Q: How does a binder grip a surface that mixes greasy side chains with charged ones and exposed backbone? Burying the first is favourable, but the others need partners to replace the water they lose. The target here is a YlxP-like protein from Actinomycetota, and the binder is a nanobody.

Target: MFCTIRLELELPYASSLKDKRQTLRSLKDRLRRRNVSVAECDNHDFWQRATLELAVAAVSRGAAEEKREEVRRMLLNYEELAILEWYEEFVKL

Starting nanobody: QVQLVESGGGLVQAGGSLRLSCAASGSISRFNLMGWYRQAPGKQREVVATSYLGGRTKYADSVKGRFTISRDNDKNTVDLQMNNLKPEDTADYYCRASDLIRPGSSDAYWGQGTQVTVSS

Here is the predicted structure of the unmutated complex.
């Protein structure tokens, strides 16, 4: 069972590409420590925007939902970014 | 759906003060971020101040010490107190709210804007 999440993020206070990289590196490291696969999409020209693709593997739908909620709580406490969009899908392989 | 309506804009002399208010049509307690953004003619929209769930606030460097953002969850309002205004603060000011909603949701809501003009 997988939960996939596409996040559209705003980084309101980023004033440079360096600021964006620092914020996203911190977020990606925290996600990876929680066993969340994360990839950044580089199709934004504006350093105050980012797109992340997340994937969580779990033994059941319930375990996947718990991990999804962990990710949501973590992002709600992340003060340097705001979530613009959250698209999720639960997939059996 | 939530509608955001700004008020309090106008013409003010440099050194003066204005208070902007953003009224929401529904509860604001669910939004992890509410804030004020501004756009001067010919420039990109920029953040001015943000208020996070839990009471944390953040400000653009250009307004620190002069502007104060506040939420009132009972009135469903987010206000921006602007003191010691400068001509460079002249812009359209927009209220914004965002939250996390399950699939297919957009959590970014914008007001229509209120104009602030600061004369020298």
């Amino acid at each position: 069972m997988f939960c996939t999440i596409r996040l559209e993020l705003e980084l309101p206070y980023a004033s440079s590409l360096k600021d964006k990289r620092q914020t996203l590196r911190s977020l990606k490291d925290r996600l990876r420590r929680r066993n969340v696969s994360v990839a950044e999409c580089d199709n934004h020209d504006f350093w105050q925007r980012a797109t992340l693709e997340l994937a969580v593997a779990a033994v059941s739908r319930g375990a996947a939902e718990e991990k999804r909620e962990e990710v949501r709580r973590m992002l709600l406490n992340y003060e340097e970014l705001a979530i613009l969009e959250w698209y999720e899908e639960f997939v059996k392989l | 759906q939530v509608q955001l309506v700004e008020s309090g804009g106008g013409l003010v002399q440099a050194g003066g003060s204005l208070r902007l208010s953003c009224a929401a049509s529904g509860s604001i307690s669910r939004f992890n971020l509410m804030g004020w953004y501004r756009q001067a003619p010919g420039k990109q929209r920029e953040v001015v101040a943000t208020s996070y769930l839990g009471g944390r606030t953040k400000y653009a460097d250009s307004v620190k010490g002069r502007f104060t953002i506040s939420r009132d969850n009972d009135k469903n309002t987010v206000d921006l107190q602007m003191n010691n205004l400068k001509p460079e603060d002249t812009a359209d000011y927009y209220c914004r709210a965002s939250d996390l909603i399950r699939p297919g949701s957009s959590d970014a809501y914008w007001g229509q804007g209120t104009q602030v003009t600061v004369s020298s």

A: Every structure and binding effect here is computed rather than measured, and may be mistaken. Numbering runs sequentially along each chain, not by an antibody scheme. The starting nanobody, our current lead, has no reliably predicted placement on the target, so its contacts are unknown.

Q: The first candidate changes the binding loops CDR2 and CDR3. Does Y52L/S98M favour binding or disfavour it?

A: It is predicted to disfavour it. The candidate has no dependable placement either, so contacts cannot say why.

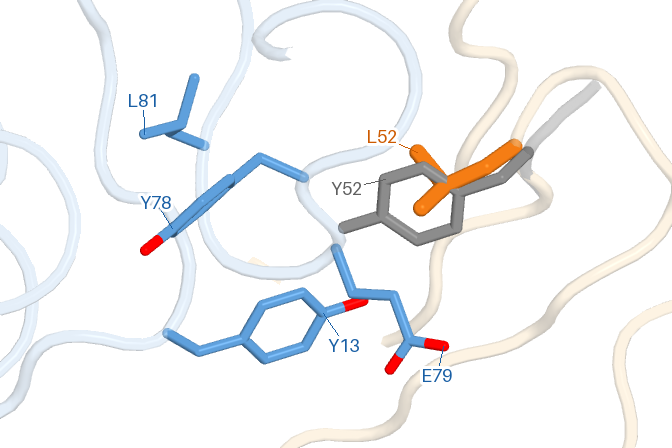
Y52L is shown with target Y13, Y78, E79 and L81, with the old side chain gray, the new one orange and target residues blue. In every panel, a dashed line is a polar contact in that particular model; the description keeps to bonds found in a majority of the models.

Q: What is the expected binding outcome of D99L, in CDR3?

A: Probably diminished binding. Trading an acid for a hydrophobic group yields no clear interface to interpret.

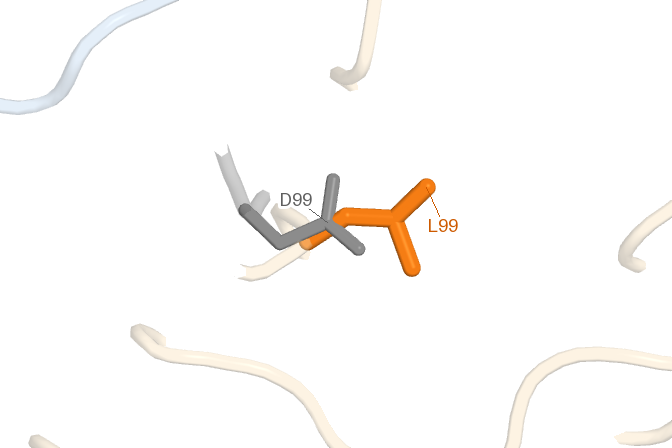
D99L is shown, with no target residue near enough to draw.

Q: Would L33N/R96I/P103A, spanning CDR1 and CDR3, disrupt binding to the target?

A: Yes, predicted binding suffers. Polarity, charge and loop flexibility change together, and none can be singled out.

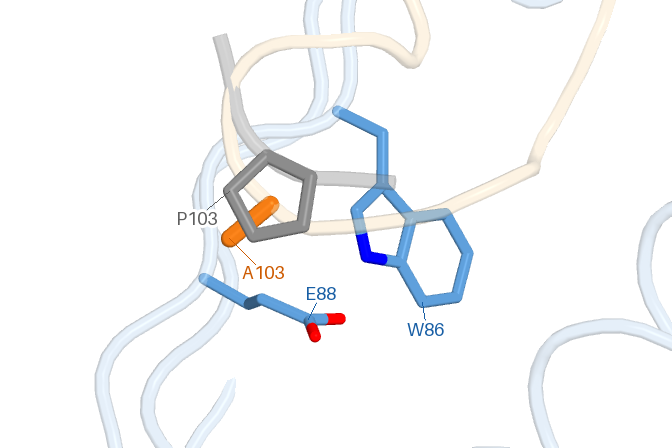
P103A is shown with target W86 and E88.

Q: Does N32D/S106K make this binder a better binder?

A: No, a worse one, by prediction. Two neutral side chains become charged, and the placement stays uncertain.

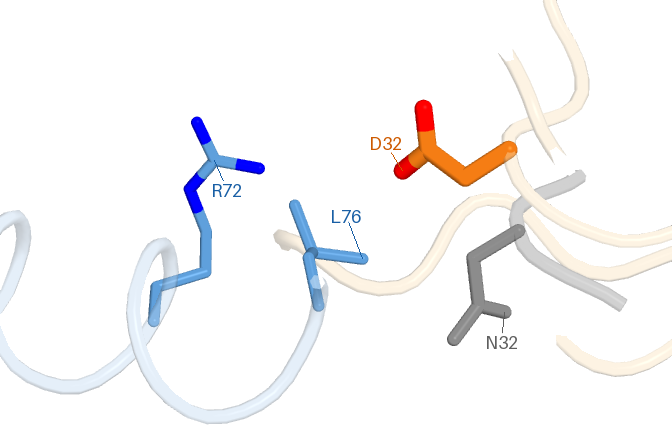
N32D is shown with target R72 and L76.

Q: Does S106V, in CDR3, favour binding or disfavour it?

A: Neither, it seems from the prediction. No trustworthy interface emerges, and the serine stays.

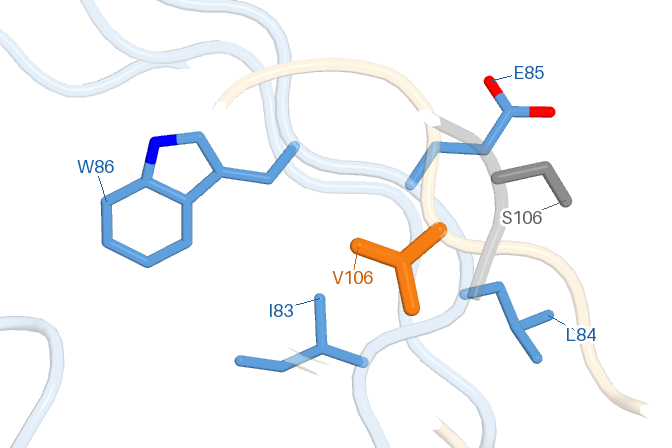
S106V is shown with target I83, L84, E85 and W86.

Q: What is the expected outcome of S105P, next door?

A: Probably unchanged binding. Proline restricts the backbone, but the nanobody still finds no definite position.

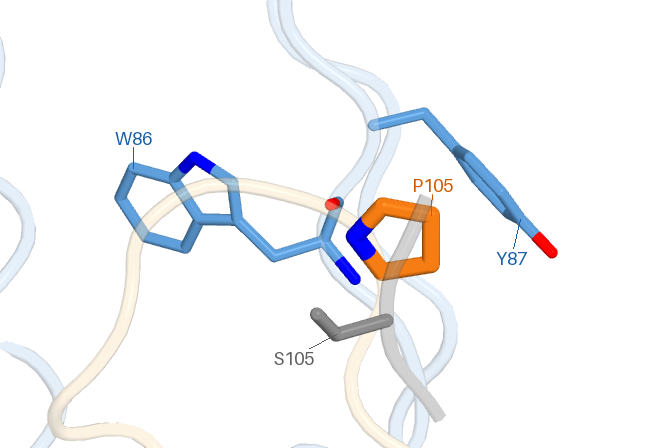
S105P is shown with target W86 and Y87.

Q: Would K58L/L100G disrupt binding?

A: Yes, modelled binding is weaker. CDR2 loses a charge and CDR3 a hydrophobic side chain, with no reliable contacts to show which matters.

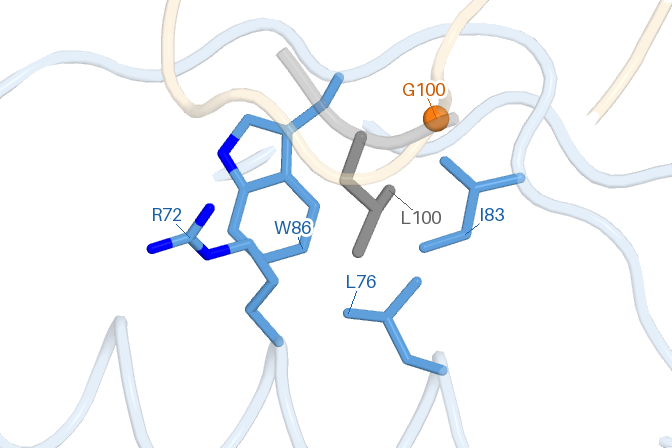
L100G is shown with target R72, L76, I83 and W86.

Q: Does D99E/G104S, both in CDR3, make a better binder?

A: No, it is predicted to make a worse one, for no visible structural reason. The starting sequence remains the current lead.

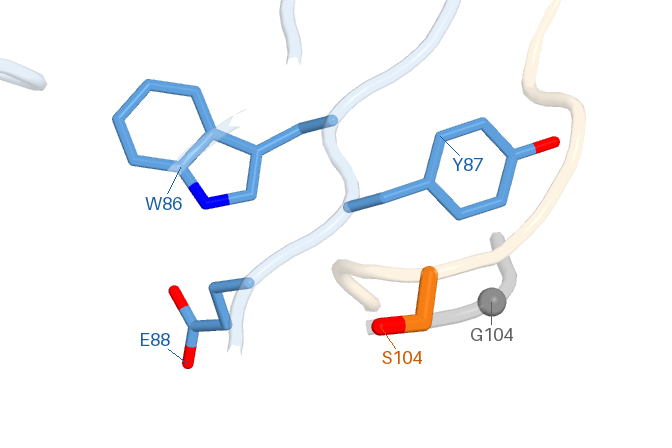
G104S is shown with target W86, Y87 and E88.

Q: Does N32Y/I101P/S105R favour binding or disfavour it?

A: It favours it in the prediction, and this candidate becomes the current lead, with a well-defined interface. In CDR1, Y32 rests against target L76, A82 and I83 and hydrogen-bonds to the I83 backbone. In CDR3, P101 also meets target L76 and I83, while its backbone hydrogen-bonds to target R72. Binder R105 forms a salt bridge with target E85. Covering the hydrophobic patch between helix and strand plausibly helps, though this comparison cannot divide the credit.

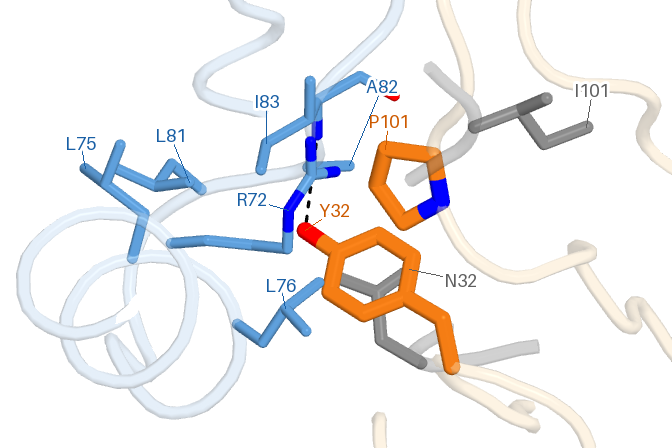
N32Y and I101P are shown with target R72, L75, L76, L81, A82 and I83.

Q: In that complex, binder L33 touches target A82, and binder Y59 grazes target Y13. What is the expected outcome of L33R/Y59P?

A: Probably unchanged binding, so neither mutation is kept. R33 retains the A82 contact and hydrogen-bonds to the backbone of target Y78 and L81, while P59 stays marginal. However, binder Y52 loses its bond to target L81, and binder Y32 and T50 lose packing against target A82 and Y13 respectively. Gains and losses may cancel.

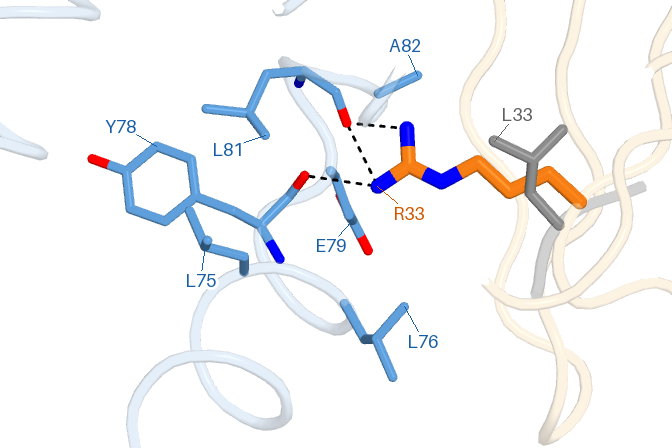
L33R is shown with target L75, L76, Y78, E79, L81 and A82.

Q: Would Y32N, undoing the tyrosine that lies against target L76, A82 and I83, disrupt binding?

A: Yes, predicted binding falls, and the placement becomes uncertain again. This isolates Y32 as a contributor. Asparagine is probably too small and polar to cover the patch while reaching the backbone.

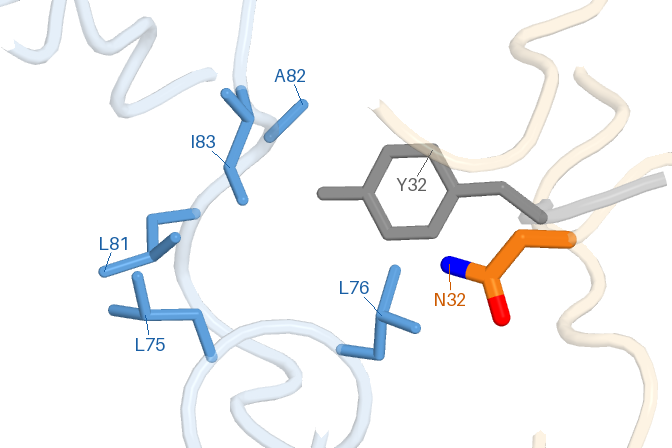
Y32N is shown with target L75, L76, L81, A82 and I83.

Q: Binder Y52 hydrogen-bonds to the backbone of target E79 and L81. Binder R56 contacts target N77 and E79, close to the like charge of target R30, and binder R105 pairs with target E85. Does Y52E/R56V/R105Y make a better binder?

A: No, a far worse one is predicted, with no dependable interface. Removing two positive charges and adding a negative one probably suits this acidic surface poorly, but no single mutation can take the blame.

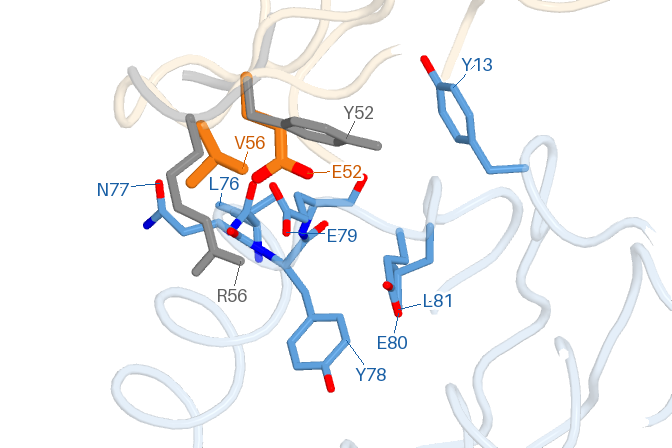
Y52E and R56V are overlaid on the current lead's pose, with target Y13, L76, N77, Y78, E79, E80 and L81.

Q: Binder L53 only brushes target N77, binder L100 leans on target L76, and R105 has its salt bridge. Does L53K/L100D/R105Y favour binding or disfavour it?

A: Neither, as modelled, so the current lead stands. K53 finds no steady partner, D100 keeps the L76 contact and pairs with target R72, and Y105 merely skims target L84, E85 and W86. Elsewhere, binder Y37 gains a hydrogen bond to target E10 and binder P103 meets target W86 and E88, while binder Y32 and Y52 lose some contact. The new salt bridge may offset the lost one.

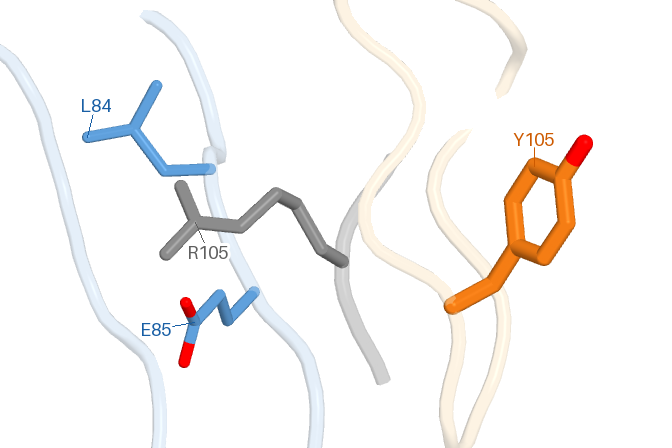
R105Y is shown with target L84 and E85.

Q: Binder K58 lies against target Y13, E79 and E80, forming a salt bridge with E80, while binder Y32 and L100 share target L76. What is the expected outcome of Y32M/K58W/L100E?

A: Probably greatly diminished binding, with no clear placement left. Methionine cannot supply tyrosine's hydroxyl, and tryptophan is bulky and uncharged where lysine meets acids. Either could matter, and a cost from E100 cannot be excluded.

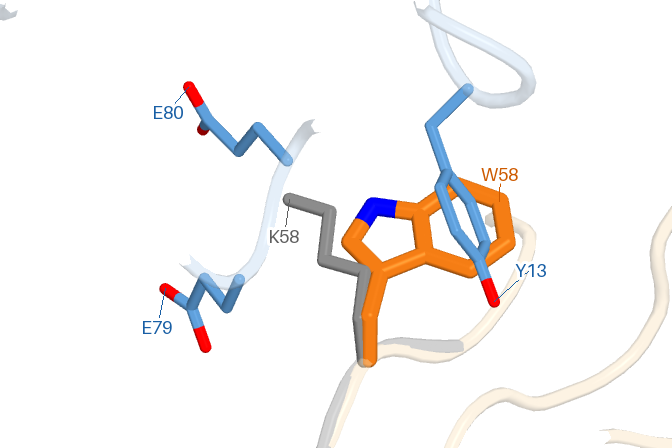
K58W is overlaid on the current lead's pose, with target Y13, E79 and E80.

Q: Binder Y52 bonds to the target's loop backbone, whereas binder R102 hardly reaches target W86. Would Y52E/R102Y disrupt binding?

A: Yes, severely in the prediction, and the interface is no longer defined. Both candidates containing Y52E fare badly, which suggests repulsion near target E79 and E80, although neither tests that mutation alone.

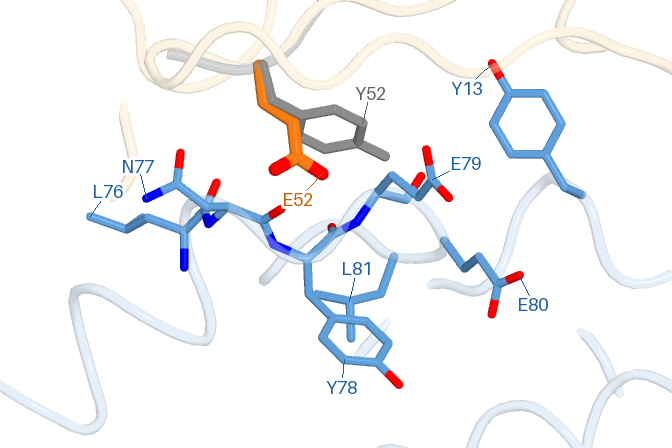
Y52E is overlaid on the current lead's pose, with target Y13, L76, N77, Y78, E79, E80 and L81.

Q: Does K58L alone, replacing the lysine beside target Y13, E79 and E80, make a better binder?

A: No, a much worse one by prediction, without a reliable placement. Lysine offers a long, flexible chain for packing and a positive tip for an acidic neighbourhood. Shorter, branched, neutral leucine probably cannot fill both roles.

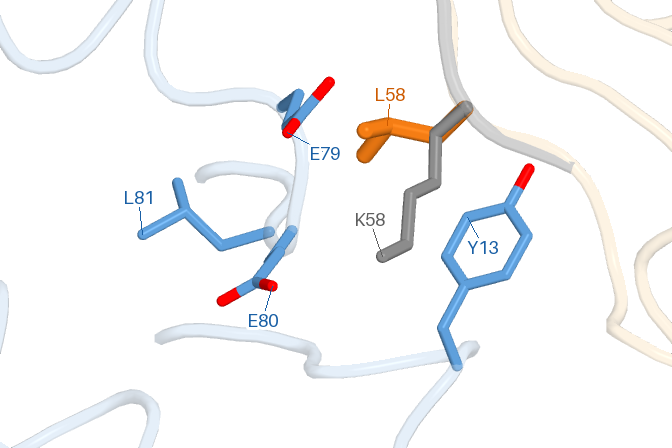
K58L is overlaid on the current lead's pose, with target Y13, E79, E80 and L81.

Q: In the current lead, S106 makes a backbone-to-backbone hydrogen bond with target L84. Does S106V favour binding or disfavour it here?

A: It strongly favours predicted binding, and this candidate becomes the current lead. V106 keeps that bond and adds packing against target I83 and L84, while binder P103 gains contact with target E88. Valine suits an extended backbone and hydrophobic neighbours. The same mutation looks neutral in the starting nanobody, perhaps because it helps only once the loop is seated along the target strand.

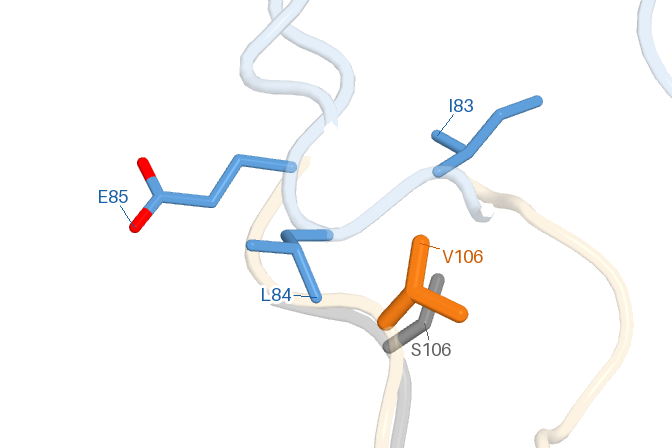
S106V is shown with target I83, L84 and E85.

Q: Binder Y52 still bonds to the backbone of target E79 and L81, and binder S98 has no steady partner. What is the expected outcome of Y52L/S98M now?

A: Probably improved binding, and both mutations are kept. L52 sits against target N77 and E79, and M98 reaches target A82. In exchange, the tyrosine's hydrogen bonds go, as do binder Y32's contact with target A82, binder G54's bond to target N77 and binder K58's salt bridge with target E80. Better packing may outweigh those losses, though the contacts do not settle it or show which mutation helps. The pair is unfavourable in the starting nanobody, so its value seems to depend on the surrounding interface.

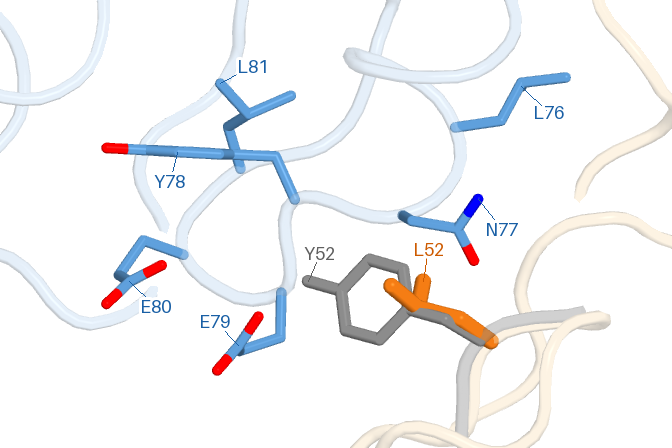
Y52L is shown with target L76, N77, Y78, E79, E80 and L81.

Q: Which design comes out best overall?

A: The one carrying N32Y/Y52L/S98M/I101P/S105R/S106V. It is predicted to bind far better than the start, with a confidently modelled interface.

Its sequence: QVQLVESGGGLVQAGGSLRLSCAASGSISRFYLMGWYRQAPGKQREVVATSLLGGRTKYADSVKGRFTISRDNDKNTVDLQMNNLKPEDTADYYCRAMDLPRPGRVDAYWGQGTQVTVSS

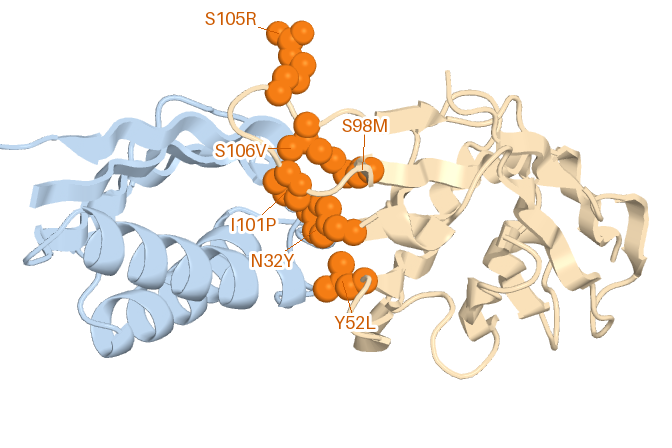
The whole final complex is shown with the target pale blue, the binder pale orange and side chains that differ from the start as orange spheres.

Q: So what does this target want from a binder?

A: The predictions favour hydrophobic cover over target L76, A82, I83 and L84, combined with hydrogen bonds to the exposed backbone. The clearest evidence supports tyrosine at binder position 32, offering both ring and hydroxyl, and valine at 106 once the interface is established. Binder P101 and M98 add cover, though neither is tested alone, and binder G104 extends the backbone pairing to target W86.

Around that patch, they favour long, positive side chains facing the target's acids. Lysine at binder position 58 has the strongest support, packing against target Y13, E79 and E80 even without its salt bridge. In the best design, binder R56 pairs with target E79 and binder R96 with target E10. Binder R105 lies against target E85, but looks replaceable when other mutations accompany the change. Binder V47 and T50 also contact target Y13, and binder position 52 accommodates a sizeable neutral residue, either tyrosine or, alongside M98, leucine.

The predictions argue against shrinking binder Y32 to a small polar residue, making binder K58 hydrophobic and, less certainly, placing an acid at binder position 52. They also favour revisiting discarded mutations once an interface takes shape.